# Side-chain replacements in a minibinder against a Nicotiana zinc-binding domain protein

The target was a reverse transcriptase zinc-binding domain-containing protein from Nicotiana.

Target sequence: MDRLQKWGMQVDQECVLCKQANKTIQHLFFECTYAKALWSTLLTWQGIRRPIAGWDEELRWAERKTKRNTAAAELYKMTVAATIYHVWQEMNTKFFQAKETGWEAVSKRIIQEIHCRSTKHTMGILHRLDWYPV

Starting binder sequence: SSVSFVRSLLDFATPDEKNAVAMLLILLLISSGKVSDEEIRELLELAKKIVNSEDVEEAVNEIEKKVDEGKELSDEFLLELKFRIRPN

This is the structural model for those sequences.
């Protein structure tokens, strides 16, 4: 109910995280500068050096690079899932509770969460990566 | 395929992450315009198996109704659903 009332007040259609226009759901991944900065840091953490060009390109890359069940593919999937969840969580917290956590702190939280749930398959790759890339 | 990737991604999501990941990915795929009605139905069936929040259940039902009625899934509609859904 409260969400529908606030929806009626969104005449600006402004992203609460980056304050740019938010015309499609794809803005969140990765036109939003907050989400882009977070994802860029996490890609760098994983050793992936490429520009972020938008959701369609990201999806094509993801489908190609995760065909095999490698440790890197598992790490990538865990990181994407955490990023999607935390970006949406931060949007919700900012929009409904006016509380904000910077993307740098969120990136460290995601890295910590992934380390805490590491498996035999991913433990080796995680030991070679920085805990705190920023 | 997009459906296969979403299924695989959900295997690596935590229980807390699954509702948000499933619904946001479904909305993103629909917004791309590159999924068929049959693929949308497959994605909705996947979401129904893991849905445990009222907001997500409502969104799934609204999408399913529009697909069944042959109605458009516009960017405005998808954006409205995104704003109505909370990950927790």
């Amino acid at each position: 109910m409260d969400r529908l009332q606030k929806w009626g007040m969104q005449v600006d259609q402004e992203c609460v995280l980056c304050k740019q226009a938010n015309k499609t759901i794809q803005h969140l991944f990765f036109e939003c500068t907050y989400a882009k900065a977070l994802w860029s840091t996490l890609l760098t953490w994983q050793g992936i050096r490429r520009p972020i060009a938008g959701w369609d390109e990201e999806l094509r890359w993801a489908e190609r690079k995760t065909k095999r069940n490698t440790a890197a593919a598992e790490l990538y999937k865990m990181t994407v899932a955490a990023t999607i969840y935390h970006v949406w969580q931060e949007m919700n917290t900012k929009f409904f509770q006016a509380k904000e956590t910077g993307w740098e702190a969120v990136s460290k939280r995601i890295i910590q969460e992934i380390h805490c749930r590491s498996t035999k398959h991913t433990m080796g790759i995680l030991h070679r990566l920085d805990w705190y890339p920023v | 395929s997009s459906v296969s990737f979403v299924r695989s991604l959900l295997d690596f999501a935590t229980p807390d992450e699954k509702n948000a990941v499933a619904m946001l990915l479904i909305l993103l795929l629909i917004s791309s315009g590159k999924v068929s009605d049959e693929e949308i139905r497959e994605l909705l069936e996947l979401a129904k198996k893991i849905v445990n929040s009222e907001d997500v259940e409502e969104a799934v039902n609204e999408i399913e109704k529009k697909v069944d009625e042959g109605k458009e899934l516009s960017d405005e509609f998808l954006l409205e659903l995104k704003f109505r859904i909370r990950p927790n």

All structures and effects on binding were computed rather than determined by experiment.

## p.Ala13Asp/p.Leu25Lys

With p.Ala13Asp/p.Leu25Lys in the binder, predicted binding dropped sharply from that of the starting design, which remained the reference. Loop residue Ala13 had lain at the fringe of target Ala81 and Arg117, while Leu25, in the binder's second helix, had rested against target Trp55 and Ile84. The variant could not be placed reliably on the target. Burying a lysine charge against these hydrophobic residues was plausibly costly, although the aspartate may have contributed.

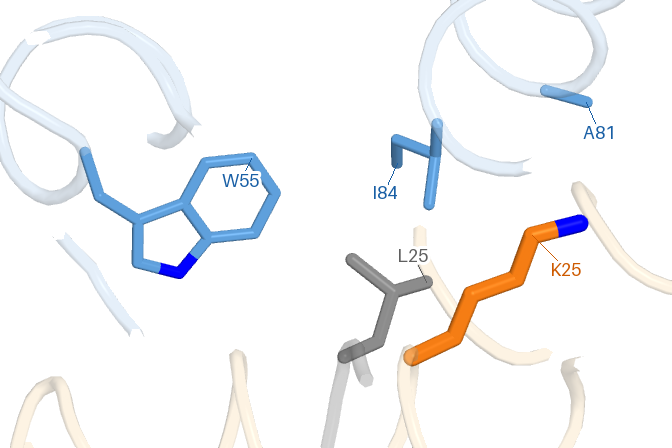
Binder p.Leu25Lys beside target Trp55, Ala81 and Ile84, with the old side chain in gray, the new one in orange and target residues in blue. Dashes in these pictures mark polar contacts in a single prediction; the text counts only contacts that most of the models share.

## p.Ser2Pro/p.Leu79Ile

Carrying p.Ser2Pro/p.Leu79Ile, the binder formed a modelled interaction that roughly matched that of the reference, which was kept. Position 2 stayed peripheral, grazing target Glu63. In the binder's fifth helix, Ile79 met target Thr24, whereas leucine had met Asn22, Lys23 and Ile25. A salt bridge from binder Lys34 to target Asp56 disappeared without evident net cost.

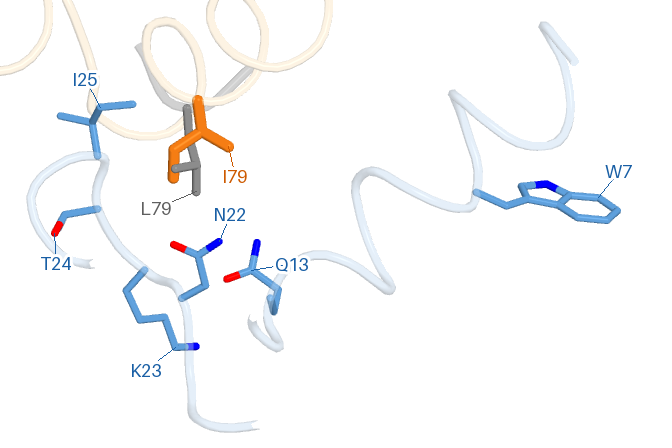
Binder p.Leu79Ile near target Asn22, Lys23, Thr24 and Ile25.

## p.Lys82Arg

Swapped into the reference, p.Lys82Arg did not appreciably alter predicted binding and was not retained. Arginine kept the contacts of this fifth-helix lysine with target Ile25, Trp88 and Met91 and also reached target Leu28. It still presented a positive charge to largely nonpolar surroundings, which may explain the lack of benefit.

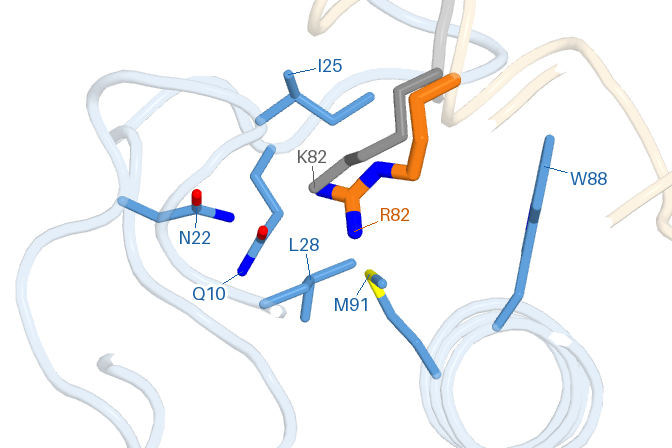
Binder p.Lys82Arg among target Ile25, Leu28, Trp88 and Met91.

## p.Glu17Leu/p.Phe83Tyr

The complex bearing p.Glu17Leu/p.Phe83Tyr was predicted to be looser than the reference, and both replacements were discarded. In the second helix, Leu17 removed a charge that had sat unfavorably near target Glu113, keeping contact with Tyr85 but not Ala82. In the fifth helix, Tyr83 left target Trp7 for Met9, Met91 and Phe95 and hydrogen-bonded to Asn22. Binder Val21 also shifted from target Ala81 and Ile84 to Tyr85. These mixed changes did not identify the cause of the decline.

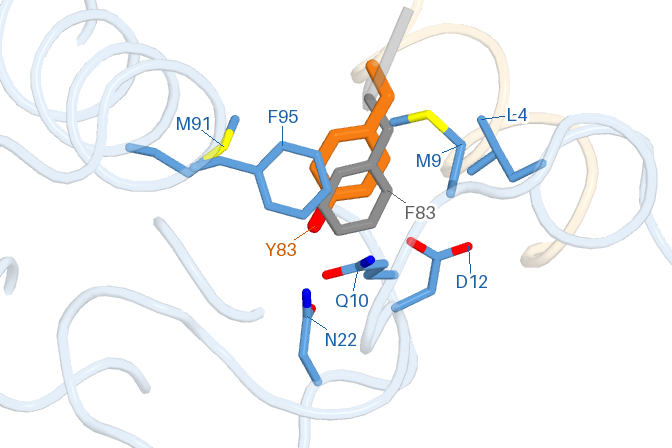
Binder p.Phe83Tyr near target Met9, Asn22, Met91 and Phe95.

## p.Ile85Leu

In the model, p.Ile85Leu left the binder about as sticky toward the target as the reference, and it was not adopted. Either isomer at this position in the C-terminal loop lay against target Trp88, suggesting that the ring accepted an aliphatic partner regardless of its branching.

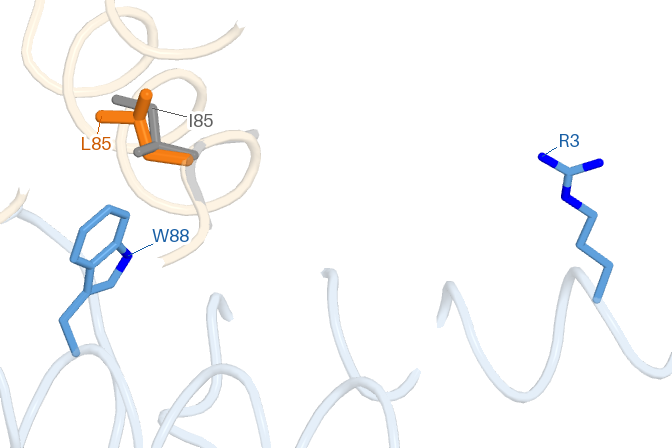
Binder p.Ile85Leu beside target Arg3 and Trp88.

## p.Ala20Val

For p.Ala20Val, binding was expected to rise, and this variant became the reference. Like alanine, Val20 in the second helix faced target Tyr85 and Trp88, but its additional methyl groups probably filled the space against these rings more fully. Elsewhere, binder Lys82 gained a backbone hydrogen bond to target Trp88, and binder Phe83 reached target Phe95 and Phe96. The net gain came despite lost contacts with target Ile25, Ala81 and Ala82.

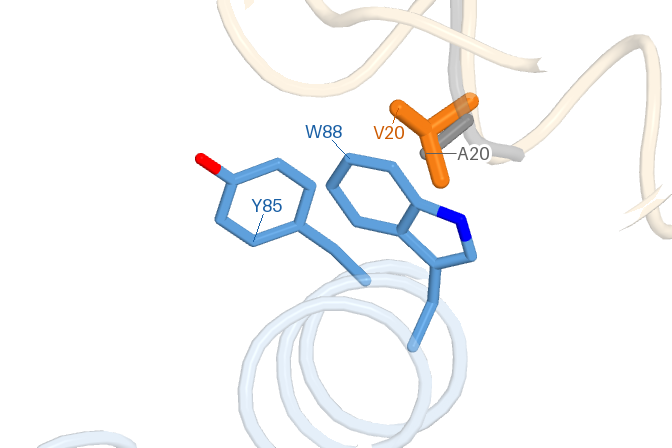
Binder p.Ala20Val against target Tyr85 and Trp88.

## p.Glu17His/p.Lys82Met

When p.Glu17His/p.Lys82Met was tried, binding rose in the model, and both replacements joined Val20 in the new reference. His17 preserved the contact with target Tyr85 without glutamate's repulsion from Glu113. Met82 laid an uncharged, flexible side chain against target Ile25, Leu28, Trp88 and Met91 and kept the backbone hydrogen bond to Trp88. Binder Phe5 and Ser8 additionally reached target Thr66.

Shedding poorly placed charges was a plausible explanation, but neither replacement could be credited alone. Leu17 had also removed the acidic group, in a variant predicted to bind more weakly.

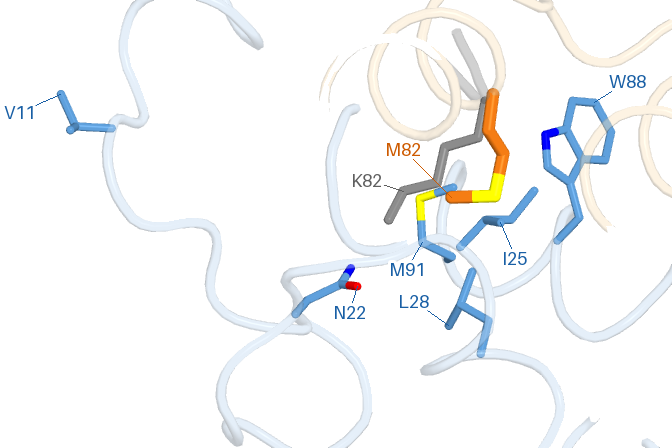
Binder p.Lys82Met among target Ile25, Leu28, Trp88 and Met91.

## p.Leu79Met

Carrying p.Leu79Met, the binder had a computed affinity similar to that of the reference, so leucine was kept. Methionine maintained the contacts with target Trp7 and Asn22 and extended to Thr24 and Ile25. Together with the earlier isoleucine variant, this suggested a site tolerant of different hydrophobic shapes.

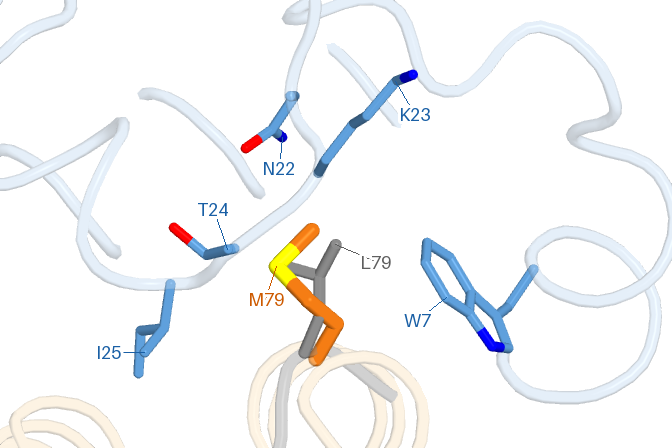
Binder p.Leu79Met near target Trp7, Asn22, Thr24 and Ile25.

## p.Phe12Ala/p.Ser31Ala

Introduced into the reference, p.Phe12Ala/p.Ser31Ala had little effect on predicted binding and was not carried forward. Removing the ring from the binder's first helix cost the contact with target Glu74, but those with Lys77 and Met78 persisted, as did the backbone hydrogen bond to Arg117. In the second helix, Ala31 lost serine's hydrogen bonds to target Gln26. Neither original side chain appeared essential.

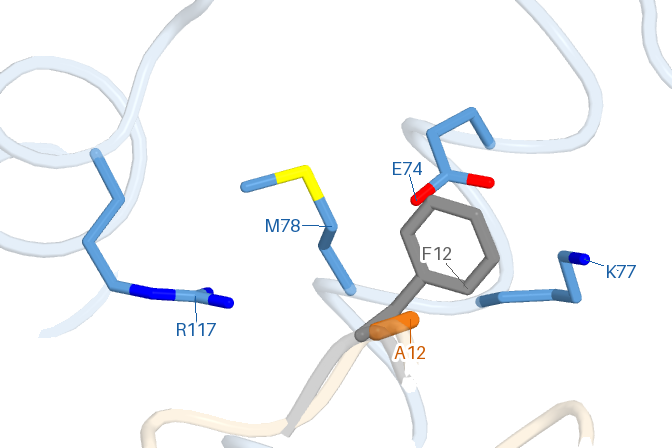
Binder p.Phe12Ala near target Glu74, Lys77, Met78 and Arg117.

## p.Leu28Arg/p.Ser32Glu

With p.Leu28Arg/p.Ser32Glu, the complex was likely looser than the reference, and the pair was rejected. Binder Leu28, in the second helix, had nestled among target Ile25, Gln26, Phe29 and Trp55. Arginine exchanged the packing against Phe29 for a hydrogen bond to its backbone, bringing charge into a mostly hydrophobic site. Glu32 replaced a peripheral serine and placed a like charge near target Asp56. Either could have outweighed the restored salt bridge between binder Lys34 and target Asp56.

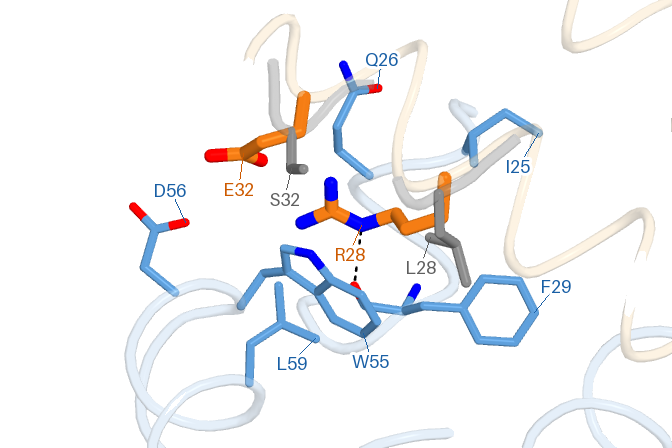
Binder p.Leu28Arg/p.Ser32Glu near target Ile25, Gln26, Phe29, Trp55 and Asp56.

## p.Leu24Phe

The p.Leu24Phe replacement rendered the modelled binder less sticky toward the target, and the reference stood. Leucine in the second helix had contacted target Ile84 and Trp88, and phenylalanine added Ile25, Leu28 and Phe29. However, binder Met82 lost its packing against target Trp88, Pro87 its contact with target Asn92, and Ser31 a hydrogen bond to target Gln26. The ring may have been too bulky to let the surrounding interface settle.

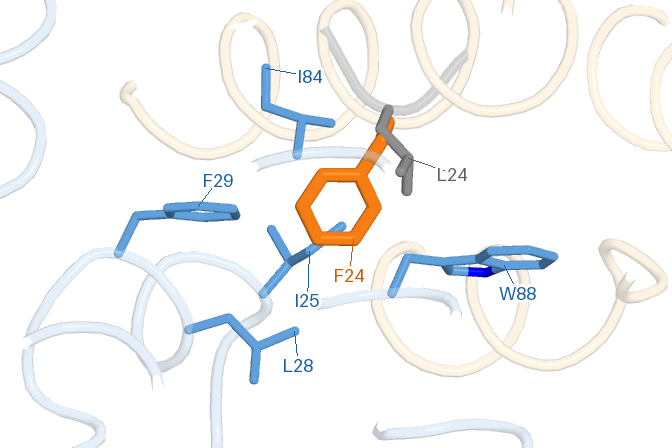
Binder p.Leu24Phe among target Ile25, Leu28, Phe29, Ile84 and Trp88.

## p.Phe12His

For p.Phe12His, binding was expected to hold, and the reference was unchanged. Histidine reproduced phenylalanine's contacts with target Glu74, Lys77 and Met78 and the backbone hydrogen bond to Arg117. That bond needed no particular side chain, consistent with the tolerance of both alanine and histidine here.

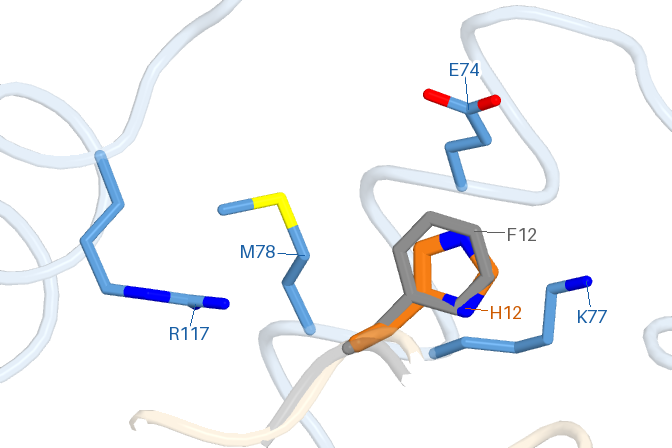
Binder p.Phe12His near target Glu74, Lys77, Met78 and Arg117.

## p.Phe5Tyr/p.Glu76Gln

On testing p.Phe5Tyr/p.Glu76Gln, computed binding held about steady, and neither replacement was retained. Tyr5, in the first helix, still covered target Leu59, Ala62 and Glu63 but no longer reached Thr66. Gln76, in the fifth helix, touched target Val11, whereas glutamate had lacked a stable partner. The small gains and losses may have offset one another.

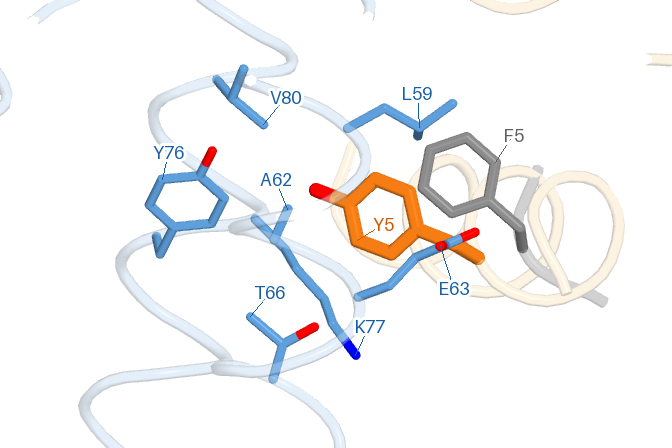
Binder p.Phe5Tyr near target Leu59, Ala62, Glu63 and Thr66.

## p.Arg84Gln

Bearing p.Arg84Gln, the binder was predicted to interact about as strongly as the reference, which was kept. Arg84, at the end of the fifth helix, had only brushed target Arg3 and Leu4. Glutamine removed the positive charge and settled against Leu4, but this peripheral contact apparently contributed little.

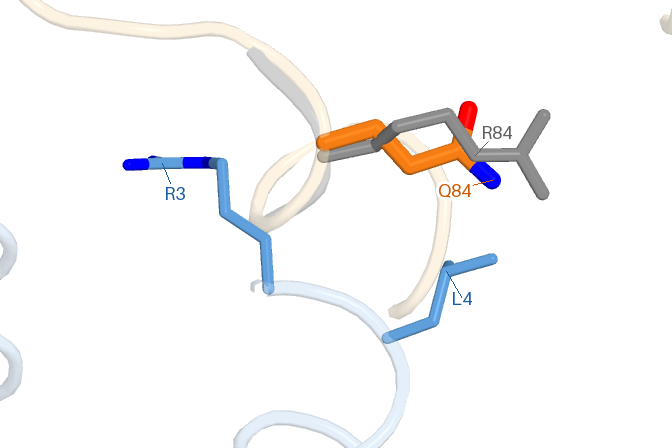
Binder p.Arg84Gln beside target Arg3 and Leu4.

## p.Leu24Tyr

Placed in the reference, p.Leu24Tyr impaired predicted binding and was discarded. Tyrosine kept the contact with target Ile84, reached Ile25, Leu28 and Phe29, and hydrogen-bonded to the Ile25 backbone, but it gave up Trp88. As with phenylalanine, binder Pro87 lost target Asn92. Both aromatic variants thus suggested that leucine's size and shape mattered more here than additional contacts.

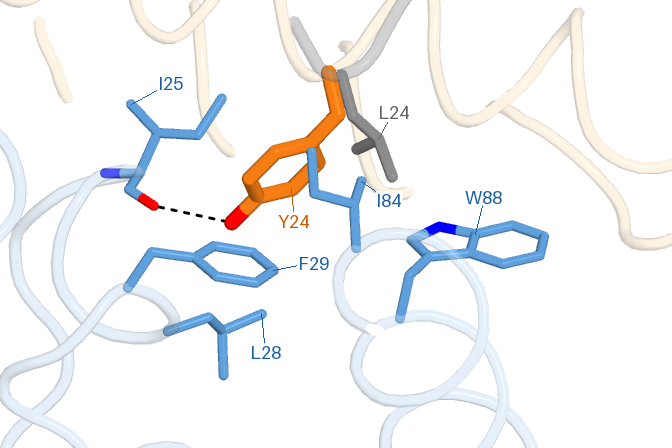
Binder p.Leu24Tyr among target Ile25, Leu28, Phe29, Ile84 and Trp88.

## p.Phe83His

The complex bearing p.Phe83His was likely little different from the reference, and phenylalanine was kept. Phe83 had contacted target Trp7, Met91, Phe95 and Phe96, with a backbone hydrogen bond to Arg3. The smaller, more polar histidine retained only Met91, while binder Arg86 gained contact with target Phe96. The contacts did not readily explain why so much could be lost at so little predicted cost.

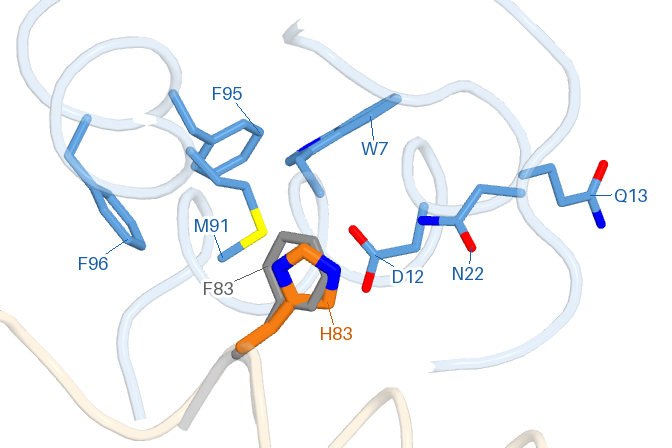
Binder p.Phe83His near target Trp7, Met91, Phe95 and Phe96.

## p.Leu25Phe/p.Ser31Ala

In the model, p.Leu25Phe/p.Ser31Ala made the binder no stickier or less sticky to any clear degree, and it was not adopted. Binder Leu25 had only skimmed target Trp55 and Ile84 in this reference, whereas phenylalanine engaged both and Leu59. Ala31 kept the backbone hydrogen bond to target Gln26 but lost the side-chain one, and binder Phe5 and Ser8 withdrew from target Thr66. Position 25 seemed to have room for a ring, unlike its neighbor at 24.

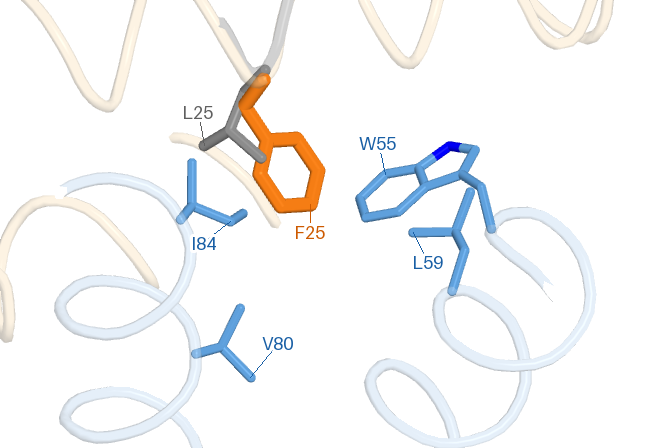
Binder p.Leu25Phe near target Trp55, Leu59, Val80 and Ile84.

## p.Leu29Ala/p.Arg84Tyr

For p.Leu29Ala/p.Arg84Tyr, binding was expected to stay about level, and the reference was retained. Shortening Leu29 in the second helix removed its contact with target Leu59. Tyr84 lay against target Arg3 and Trp7 and hydrogen-bonded to Arg3, engaging them more closely than arginine had. The effects may have cancelled, or both may have been small.

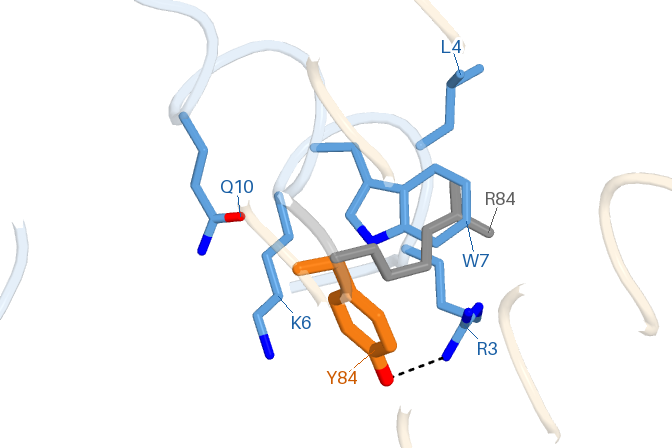
Binder p.Arg84Tyr near target Arg3, Leu4 and Trp7.

## Final design and interface preferences

The best design carried p.Glu17His/p.Ala20Val/p.Lys82Met. It was predicted to bind far more strongly than the starting design, through a confidently modelled interface.

Final binder sequence: SSVSFVRSLLDFATPDHKNVVAMLLILLLISSGKVSDEEIRELLELAKKIVNSEDVEEAVNEIEKKVDEGKELSDEFLLELMFRIRPN

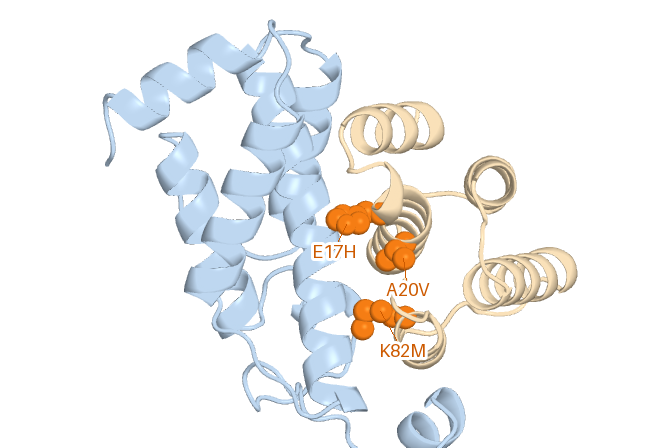
The final complex, with the target in pale blue, the binder in pale orange and side chains that differ from the start as orange spheres.

The predictions favored well-fitted hydrophobic side chains around target Trp88 and the adjoining surface formed by Ile25, Leu28, Ile84, Tyr85 and Met91. Valine was preferred to alanine at binder position 20, the only gain traced to a single replacement, and leucine to either aromatic residue tried at 24. His17 against target Tyr85 and Met82 in the nonpolar patch were favored as a pair over the original charged residues. Binder Leu28 and a hydrophobic residue at 25 appeared to suit the surface around target Phe29 and Trp55.

The first helix contributed through Phe5, Ser8, Leu9 and the backbone around position 12, while the C-terminal segment covered target Arg3, Trp7 and Asn92. Binder positions 5, 12, 31, 79, 84 and 85 tolerated the alternatives tried without predicted gain. The models argued against aromatic bulk at 24 and, less conclusively because the replacements were paired, against positive charge at 25 or 28 and acidic residues at 13 or 32. Additional contacts alone did not reliably improve predicted binding.